# Side-chain swaps in a minibinder against an Archaeoglobales lipoyl-binding domain-containing protein

The target is a lipoyl-binding domain-containing protein from Archaeoglobales.

Target sequence: MTVLRVLNHMEFEAEIDTDVGDIVKTGDVIALVTSIREEEPEYIRYMSDLEREEIRKYLPDIFRAKRVVRCVSLCTSDLKDVRKAPKVGDKVEKLEDDEIRKIHYDGELRIPYLIPLLNKTDISTVRSLILKIMELIPEERDLLEIILSEIEYNRMRGVEL

Starting binder sequence: MKVVLVDYSPDGKGSMFDVIMDAALEAAEEHGLEDDEEVVVQIKRGDKWYEFLLRVSEDDDDPSFDGLRIRPIEPEEVEQ

This is the structural model for those sequences.
């Protein structure tokens, strides 16, 4: 499983079997999966419509789309801002629940990327991530619910008079 | 380490995080904080107190903060 494309210093795409809300690691970069799409193999783009119809009928497996995920970088392994994008071809792996918990909890709640992420990414992404952290760190549920309510407050701001 | 006491009221001044960021930036400017120096923001929300530890992270363009740690605190822990 590898990095397929680098979109900017904060975003990359990878081929990996993960879901939205999963956390991945590539080298020193910790990132959040924010979206998923199916992508046709590159060679399909060079086929005519007639060729595609013929091949689909007899060899449908070659049209099997690959799962591509979009990732937003959160922090480095040492909990600092990400300054360098990963490289195309770099290994990507999914973090397991206890790895994710250890990043965010050492007796105190740590979300080193929280304030920067609120400024750089849509609120739904941040909300999804906080919900995941709350599942993994139930001891800090009250504090994490406060964080969630602040995110919801921001969404409602400007809706009222 | 610098300590900033903030009594948050959600009366249309923006989110709690906006208040924390503004207080941290004011403290960083007032005390001339440099990269890797810390600001502690103590904020009351409702009848409870919380402590946010922020670390100055300077970019070419603007100062920002990382290294966020969050914990509940007792009123006795609030800086006088």
């Amino acid at each position: 499983m590898t990095v397929l494309r680098v979109l900017n210093h904060m975003e990359f795409e990878a081929e990996i079997d993960t879901d939205v809300g999963d956390i991945v690691k590539t080298g020193d970069v910790i990132a959040l999966v924010t979206s998923i799409r199916e992508e046709e193999p590159e060679y399909i783009r060079y086929m005519s419509d007639l060729e595609r119809e013929e091949i689909r009928k007899y060899l449908p497996d070659i049209f099997r789309a690959k799962r591509v995920v979009r990732c937003v970088s959160l922090c480095t392994s040492d909990l600092k801002d990400v300054r360098k994008a990963p490289k195309v071809g770099d290994k990507v792996e999914k973090l397991e629940d206890d790895e994710i918990r250890k990043i965010h909890y050492d007796g105190e709640l740590r979300i080193p990327y929280l304030i920067p992420l609120l400024n750089k990414t849509d609120i739904s992404t941040v909300r999804s991530l906080i919900l995941k952290i709350m599942e993994l760190i139930p001891e800090e549920r009250d504090l994490l619910e406060i964080i969630l309510s602040e995110i919801e407050y921001n969404r409602m701001r400007g809706v009222e008079l | 380490m610098k300590v900033v006491l903030v009594d948050y009221s959600p009366d249309g001044k923006g989110s709690m995080f906006d208040v924390i960021m503004d207080a941290a930036l004011e403290a960083a400017e007032e005390h001339g904080l440099e990269d890797d120096e810390e600001v502690v923001v103590q904020i009351k929300r409702g009848d409870k107190w919380y402590e946010f530890l922020l670390r100055v992270s300077e970019d070419d363009d603007d100062p920002s903060f990382d290294g966020l740690r969050i914990r509940p605190i007792e009123p006795e822990e609030v800086e006088q």

Every structure and binding effect described here is a computed prediction, not a measurement.

## Step 1: serine 15 to asparagine, leucine 54 to lysine, arginine 55 to phenylalanine

This triple variant is predicted to bind far less tightly than the starting design, our first reference. The binder's Ser15 rests against target Tyr153 and hydrogen-bonds to Asn154, while its Leu54 and Arg55 only graze the target. The variant cannot be placed reliably, and no single swap can be blamed.

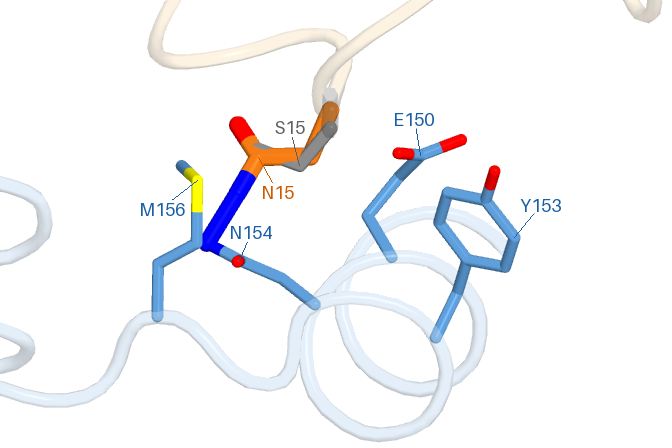
Serine 15 to asparagine near target Glu150, Tyr153 and Asn154, with the old side chain gray, the new one orange and target residues blue. Here and below, any dashes link polar atoms that lie close in one sampled model; the text counts only contacts that most of the models share.

## Step 2: aspartate 62 to glutamate

With aspartate 62 to glutamate, predicted binding holds roughly steady. Neither side chain makes a lasting target contact, which probably explains the indifference. The reference keeps Asp62.

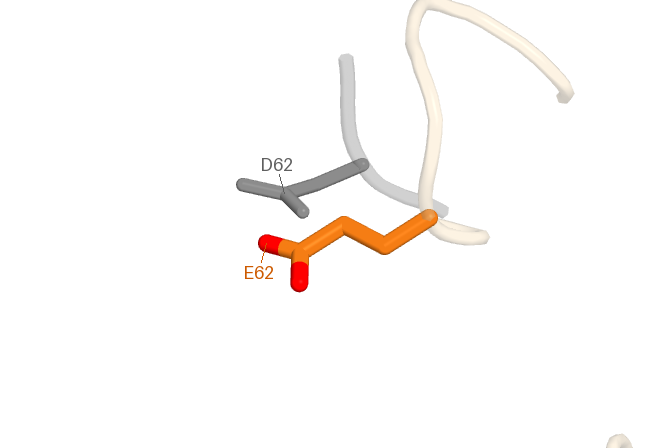
Aspartate 62 to glutamate, with no target residue close enough to draw.

## Step 3: arginine 45 to glutamate

Modelling arginine 45 to glutamate gives severely impaired binding. The binder's Arg45 lies against target Ile146, hydrogen-bonds to Ser149 and forms a salt bridge with Glu150. The new contacts are uncertain, but an acid here would plausibly turn attraction into repulsion.

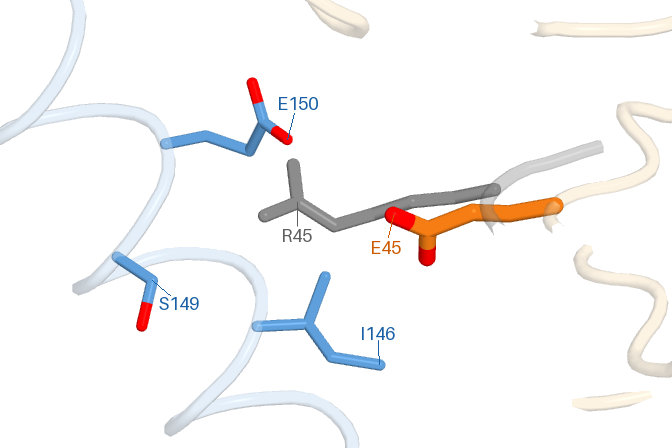
Arginine 45 to glutamate beside target Ile146, Ser149 and Glu150.

## Step 4: glycine 12 to tryptophan, leucine 68 to glutamine, isoleucine 70 to phenylalanine

These swaps together seem to hurt predicted binding badly. In the reference, binder Leu68 and Ile70 pair their backbones with target Ile111 and Leu109, and cover target Leu114, Leu143 and Ile147. Binder Gly12 only brushes target Tyr153. Added polarity or bulk might disrupt the paired strand, but the variant has no dependable placement and the effects cannot be separated.

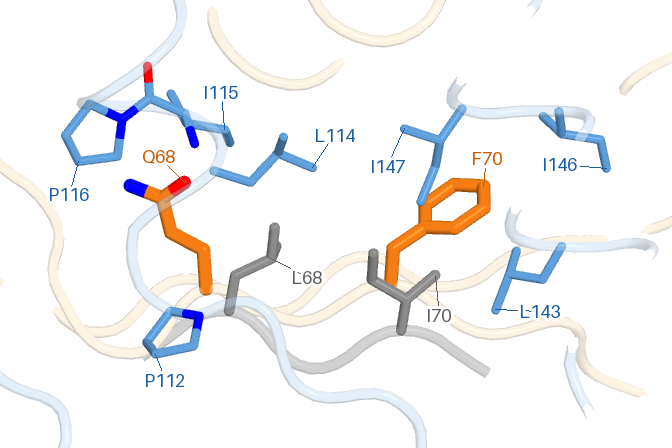
Leucine 68 to glutamine and isoleucine 70 to phenylalanine, laid onto the reference pose near target Leu114, Leu143 and Ile147.

## Step 5: arginine 69 to histidine

The computed verdict on arginine 69 to histidine is that it seems to hurt binding. Binder Arg69 forms salt bridges with target Asp106 and Glu108, despite sitting near the target's positive Arg110. Histidine, shorter and mostly neutral, probably cannot keep those bridges, though its position is unresolved.

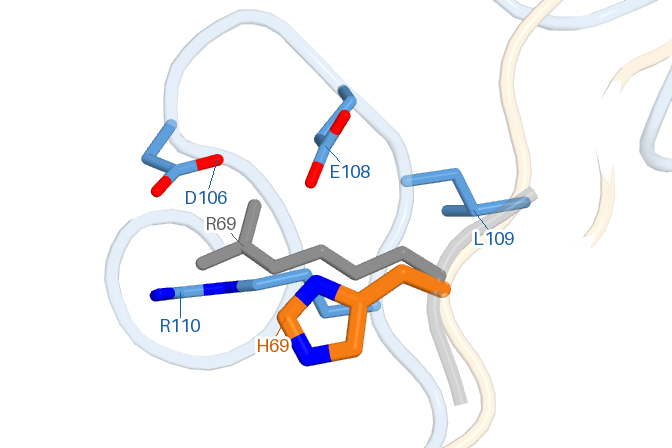
Arginine 69 to histidine near target Asp106, Glu108 and Arg110.

## Step 6: phenylalanine 17 to isoleucine

The phenylalanine 17 to isoleucine variant is expected to bind less tightly than the reference. From the binder's first helix, Phe17 nestles among target Leu114, Leu118, Ile147 and Glu150. No trustworthy arrangement emerges for isoleucine. It is also hydrophobic, so the ring's size and shape likely matter.

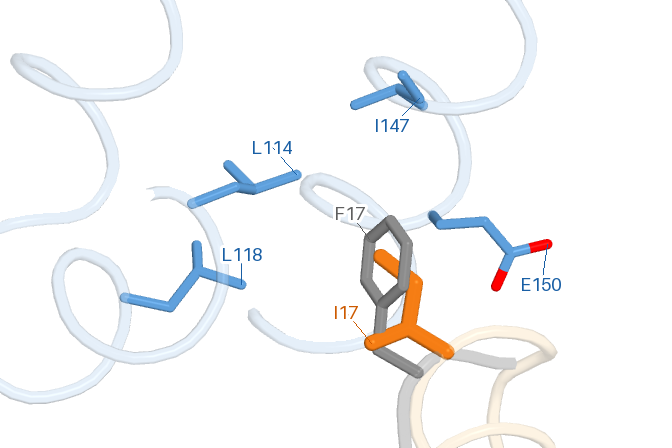
Phenylalanine 17 to isoleucine among target Leu114, Leu118, Ile147 and Glu150.

## Step 7: leucine 68 to aspartate

With leucine 68 to aspartate, modelled binding deteriorates. Binder Leu68 touches target Leu114 beside a backbone hydrogen bond to Ile111. The variant's geometry is uncertain, but stripping water from a charge in such oily surroundings is probably costly.

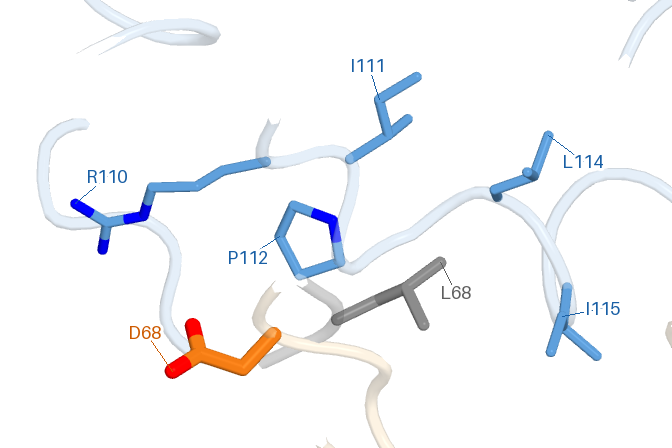
Leucine 68 to aspartate near target Ile111, Pro112 and Leu114.

## Step 8: arginine 45 to methionine

The calculation for arginine 45 to methionine shows impaired binding, without a settled pose. Methionine could still cover target Ile146 but cannot form a salt bridge with Glu150. Alongside step 3, this suggests a charge preference: positive is best, neutral worse and negative far worse.

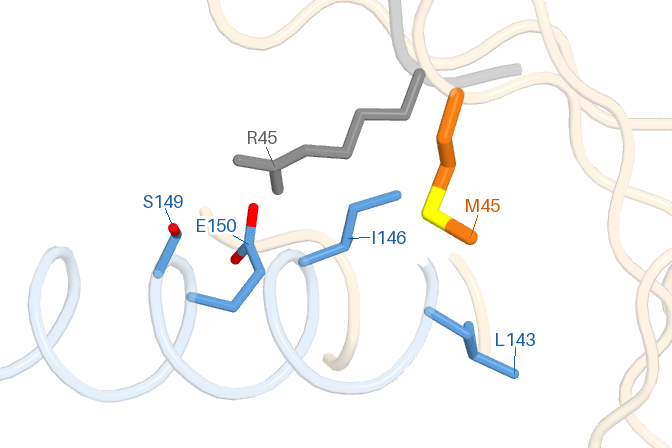
Arginine 45 to methionine beside target Ile146, Ser149 and Glu150.

## Step 9: methionine 16 to glutamate

The methionine 16 to glutamate swap seems to hurt greatly in the prediction. Binder Met16 leans on target Glu150 and hydrogen-bonds to it through the backbone. The new contacts are unknown, but repulsion between neighbouring acids is again a reasonable inference.

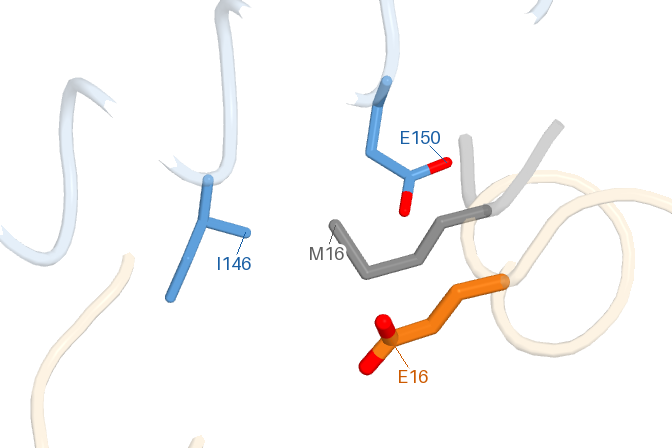
Methionine 16 to glutamate near target Ile146 and Glu150.

## Step 10: arginine 55 to alanine

The prediction for arginine 55 to alanine is that it seems to weaken binding. Arg55, on the binder's third strand, only skims target Leu79 and Lys80, and the variant cannot be positioned with confidence. These contacts do not explain the loss.

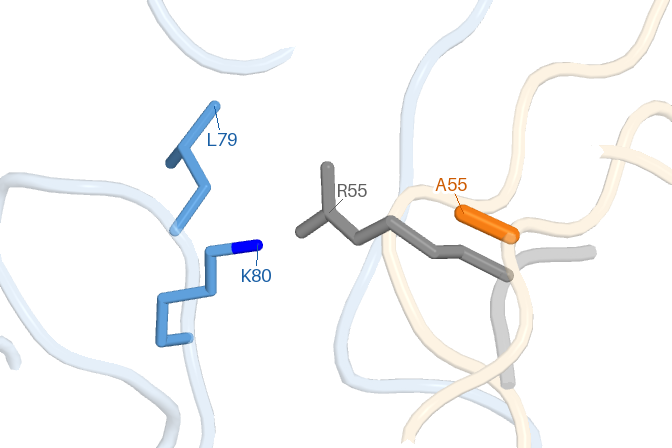
Arginine 55 to alanine near target Leu79 and Lys80.

## Step 11: glycine 12 to phenylalanine, methionine 16 to glutamine, arginine 71 to leucine

The complex with this triple variant is predicted to be much weaker than the reference complex. The swaps add bulk near target Tyr153, alter a side chain lying on target Glu150 and remove the charge that pairs with target Glu108. Any could contribute, and there is no reliable structure to consult.

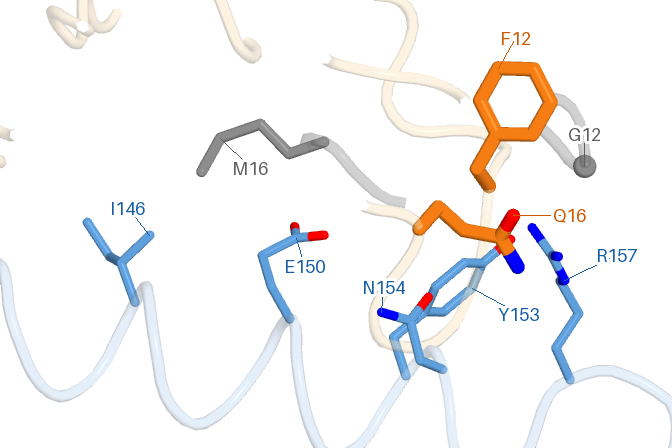
Methionine 16 to glutamine and glycine 12 to phenylalanine, laid onto the reference pose near target Glu150, Tyr153 and Arg157.

## Step 12: arginine 55 to glutamine

With arginine 55 to glutamine, computed binding declines and the pose is uncertain. Like alanine, glutamine lacks a positive charge, which may matter, although arginine's faint contacts with target Leu79 and Lys80 do not show why. The starting design is still the reference.

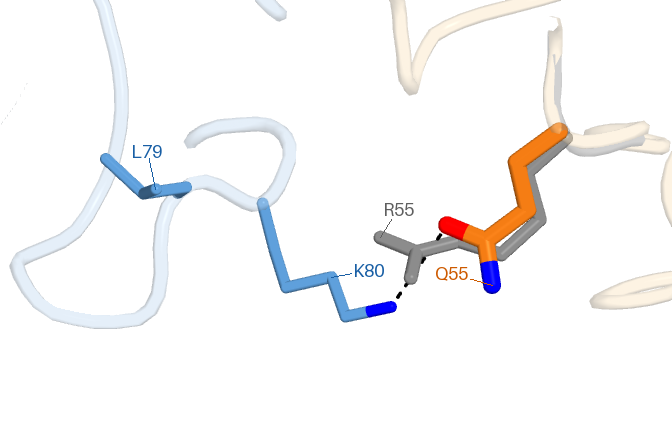
Arginine 55 to glutamine near target Leu79 and Lys80.

## Step 13: aspartate 66 to methionine

Modelling aspartate 66 to methionine gives greatly improved binding. Asp66, on the binder's fourth strand, presses against the like-charged target Asp81. Met66 instead lies across target Lys80, Asp81 and Pro112, probably relieving repulsion while burying more surface.

Other contacts shift too. Binder Tyr8 gains a hydrogen bond to target Glu150, and the backbone bond to target Ile111 passes from binder Leu68 to Gly67. Leu68 leaves target Leu114, while binder Arg69 loses its bridge to target Asp106 and settles against Glu108. This variant becomes the reference.

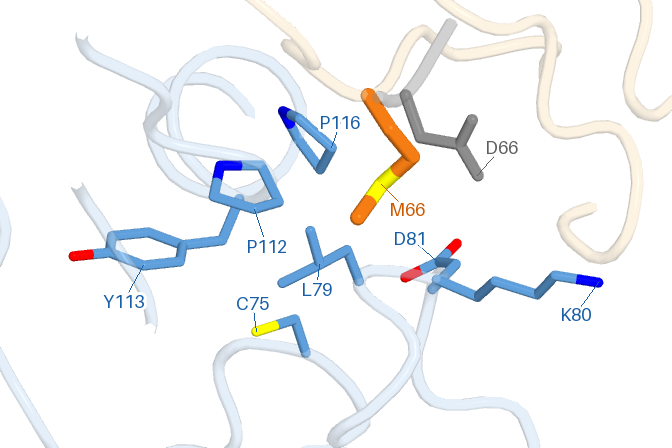
Aspartate 66 to methionine beside target Lys80, Asp81 and Pro112.

## Step 14: methionine 21 to glutamate

The methionine 21 to glutamate swap seems to help predicted binding. On the binder's first helix, Glu21 preserves methionine's contact with target Ile115 and adds a hydrogen bond to Asn119. An acid may suit this spot because its tip meets a neutral hydrogen-bond donor. The swap is carried forward.

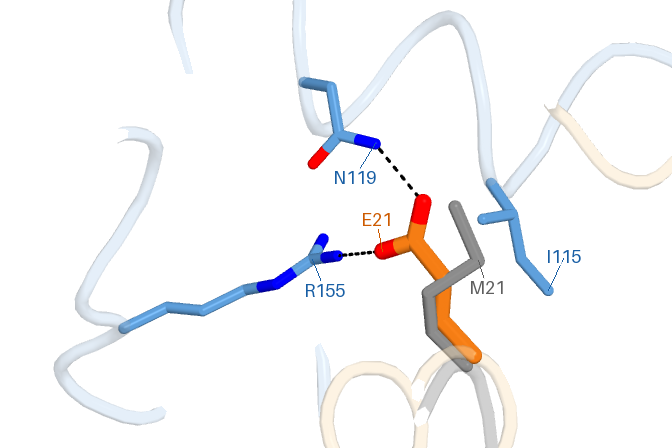
Methionine 21 to glutamate near target Ile115, Asn119 and Arg155.

## Step 15: serine 64 to asparagine, glycine 67 to leucine, arginine 69 to isoleucine

The computed verdict on these three swaps is that they seem to help binding. Binder Asn64 hydrogen-bonds to target Asp81, which serine scarcely reaches. Binder Leu67 keeps glycine's backbone bonds and adds side-chain contact with target Pro112 and Leu114. Binder Ile69 still touches target Glu108 but gives up the salt bridge.

Nearby, binder Leu68 gains contact with target Pro112, and binder Ile70 with target Leu109. Better packing may outweigh the lost charge pair, but no swap is isolated. All three enter the reference.

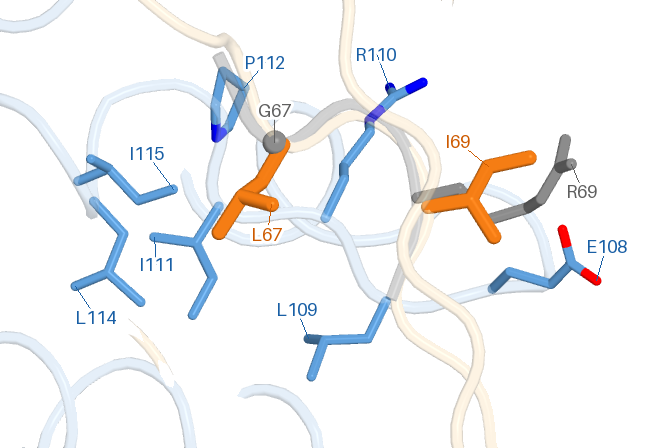
Glycine 67 to leucine and arginine 69 to isoleucine along target Glu108, Ile111, Pro112 and Leu114.

## Step 16: leucine 54 to tyrosine

The leucine 54 to tyrosine variant is predicted to bind far less tightly than the reference. Both side chains merely graze target Ile115. Binder Phe17 trades contact with target Leu118 for Ile115, and binder Ser15 gains contact with target Asn154. These modest shifts do not clearly explain so large a loss. Leu54 stays.

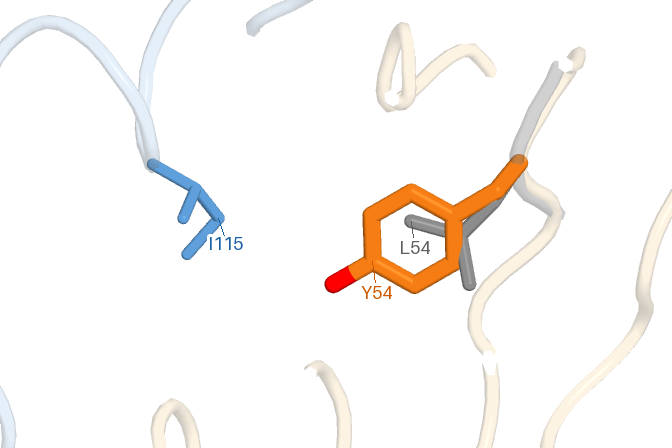
Leucine 54 to tyrosine near target Ile115.

## The final design

The best design is the reference from step 15, predicted to bind far better than the start, with a confidently modelled interface. It carries methionine 21 to glutamate, serine 64 to asparagine, aspartate 66 to methionine, glycine 67 to leucine and arginine 69 to isoleucine.

Final binder sequence: MKVVLVDYSPDGKGSMFDVIEDAALEAAEEHGLEDDEEVVVQIKRGDKWYEFLLRVSEDDDDPNFMLLIIRPIEPEEVEQ

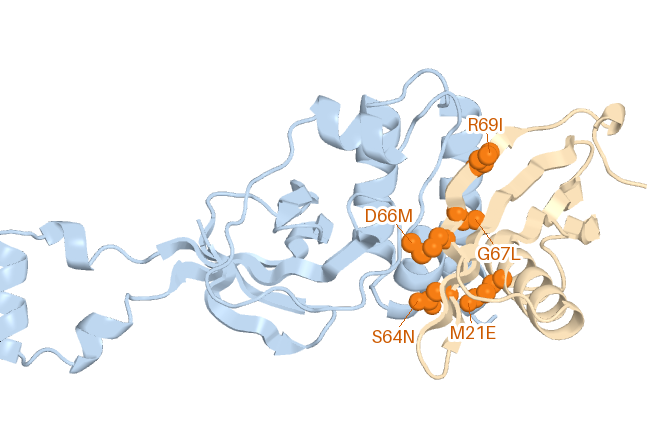
The final complex, with the target pale blue, the binder pale orange and side chains that differ from the start as orange spheres.

## What this target wants from a binder

The predictions favor a largely hydrophobic binder strand paired with the target backbone at Leu109, Ile111 and Pro112. The clearest gain comes from methionine in place of an acid at binder position 66, facing target Asp81. Binder Asn64, Leu67 and Ile69 are supported as a group, alongside the retained nonpolar Leu68 and Ile70, and Arg71, which pairs with target Glu108.

Against the target's helices, they favor an aromatic ring at binder position 17, with methionine at 16 and arginine at 45 beside target Glu150. Glutamate is preferred to methionine at binder position 21, although its hydrogen bond to target Asn119 does not persist in the final model.

They disfavor acids at binder positions 16, 45 and 68, histidine at 69, tyrosine at 54 and the tested replacements for Arg55, which hydrogen-bonds to the backbone of target Leu79 in the final complex. Positions 54 and 55 show that a residue with little apparent contact is not necessarily free to change.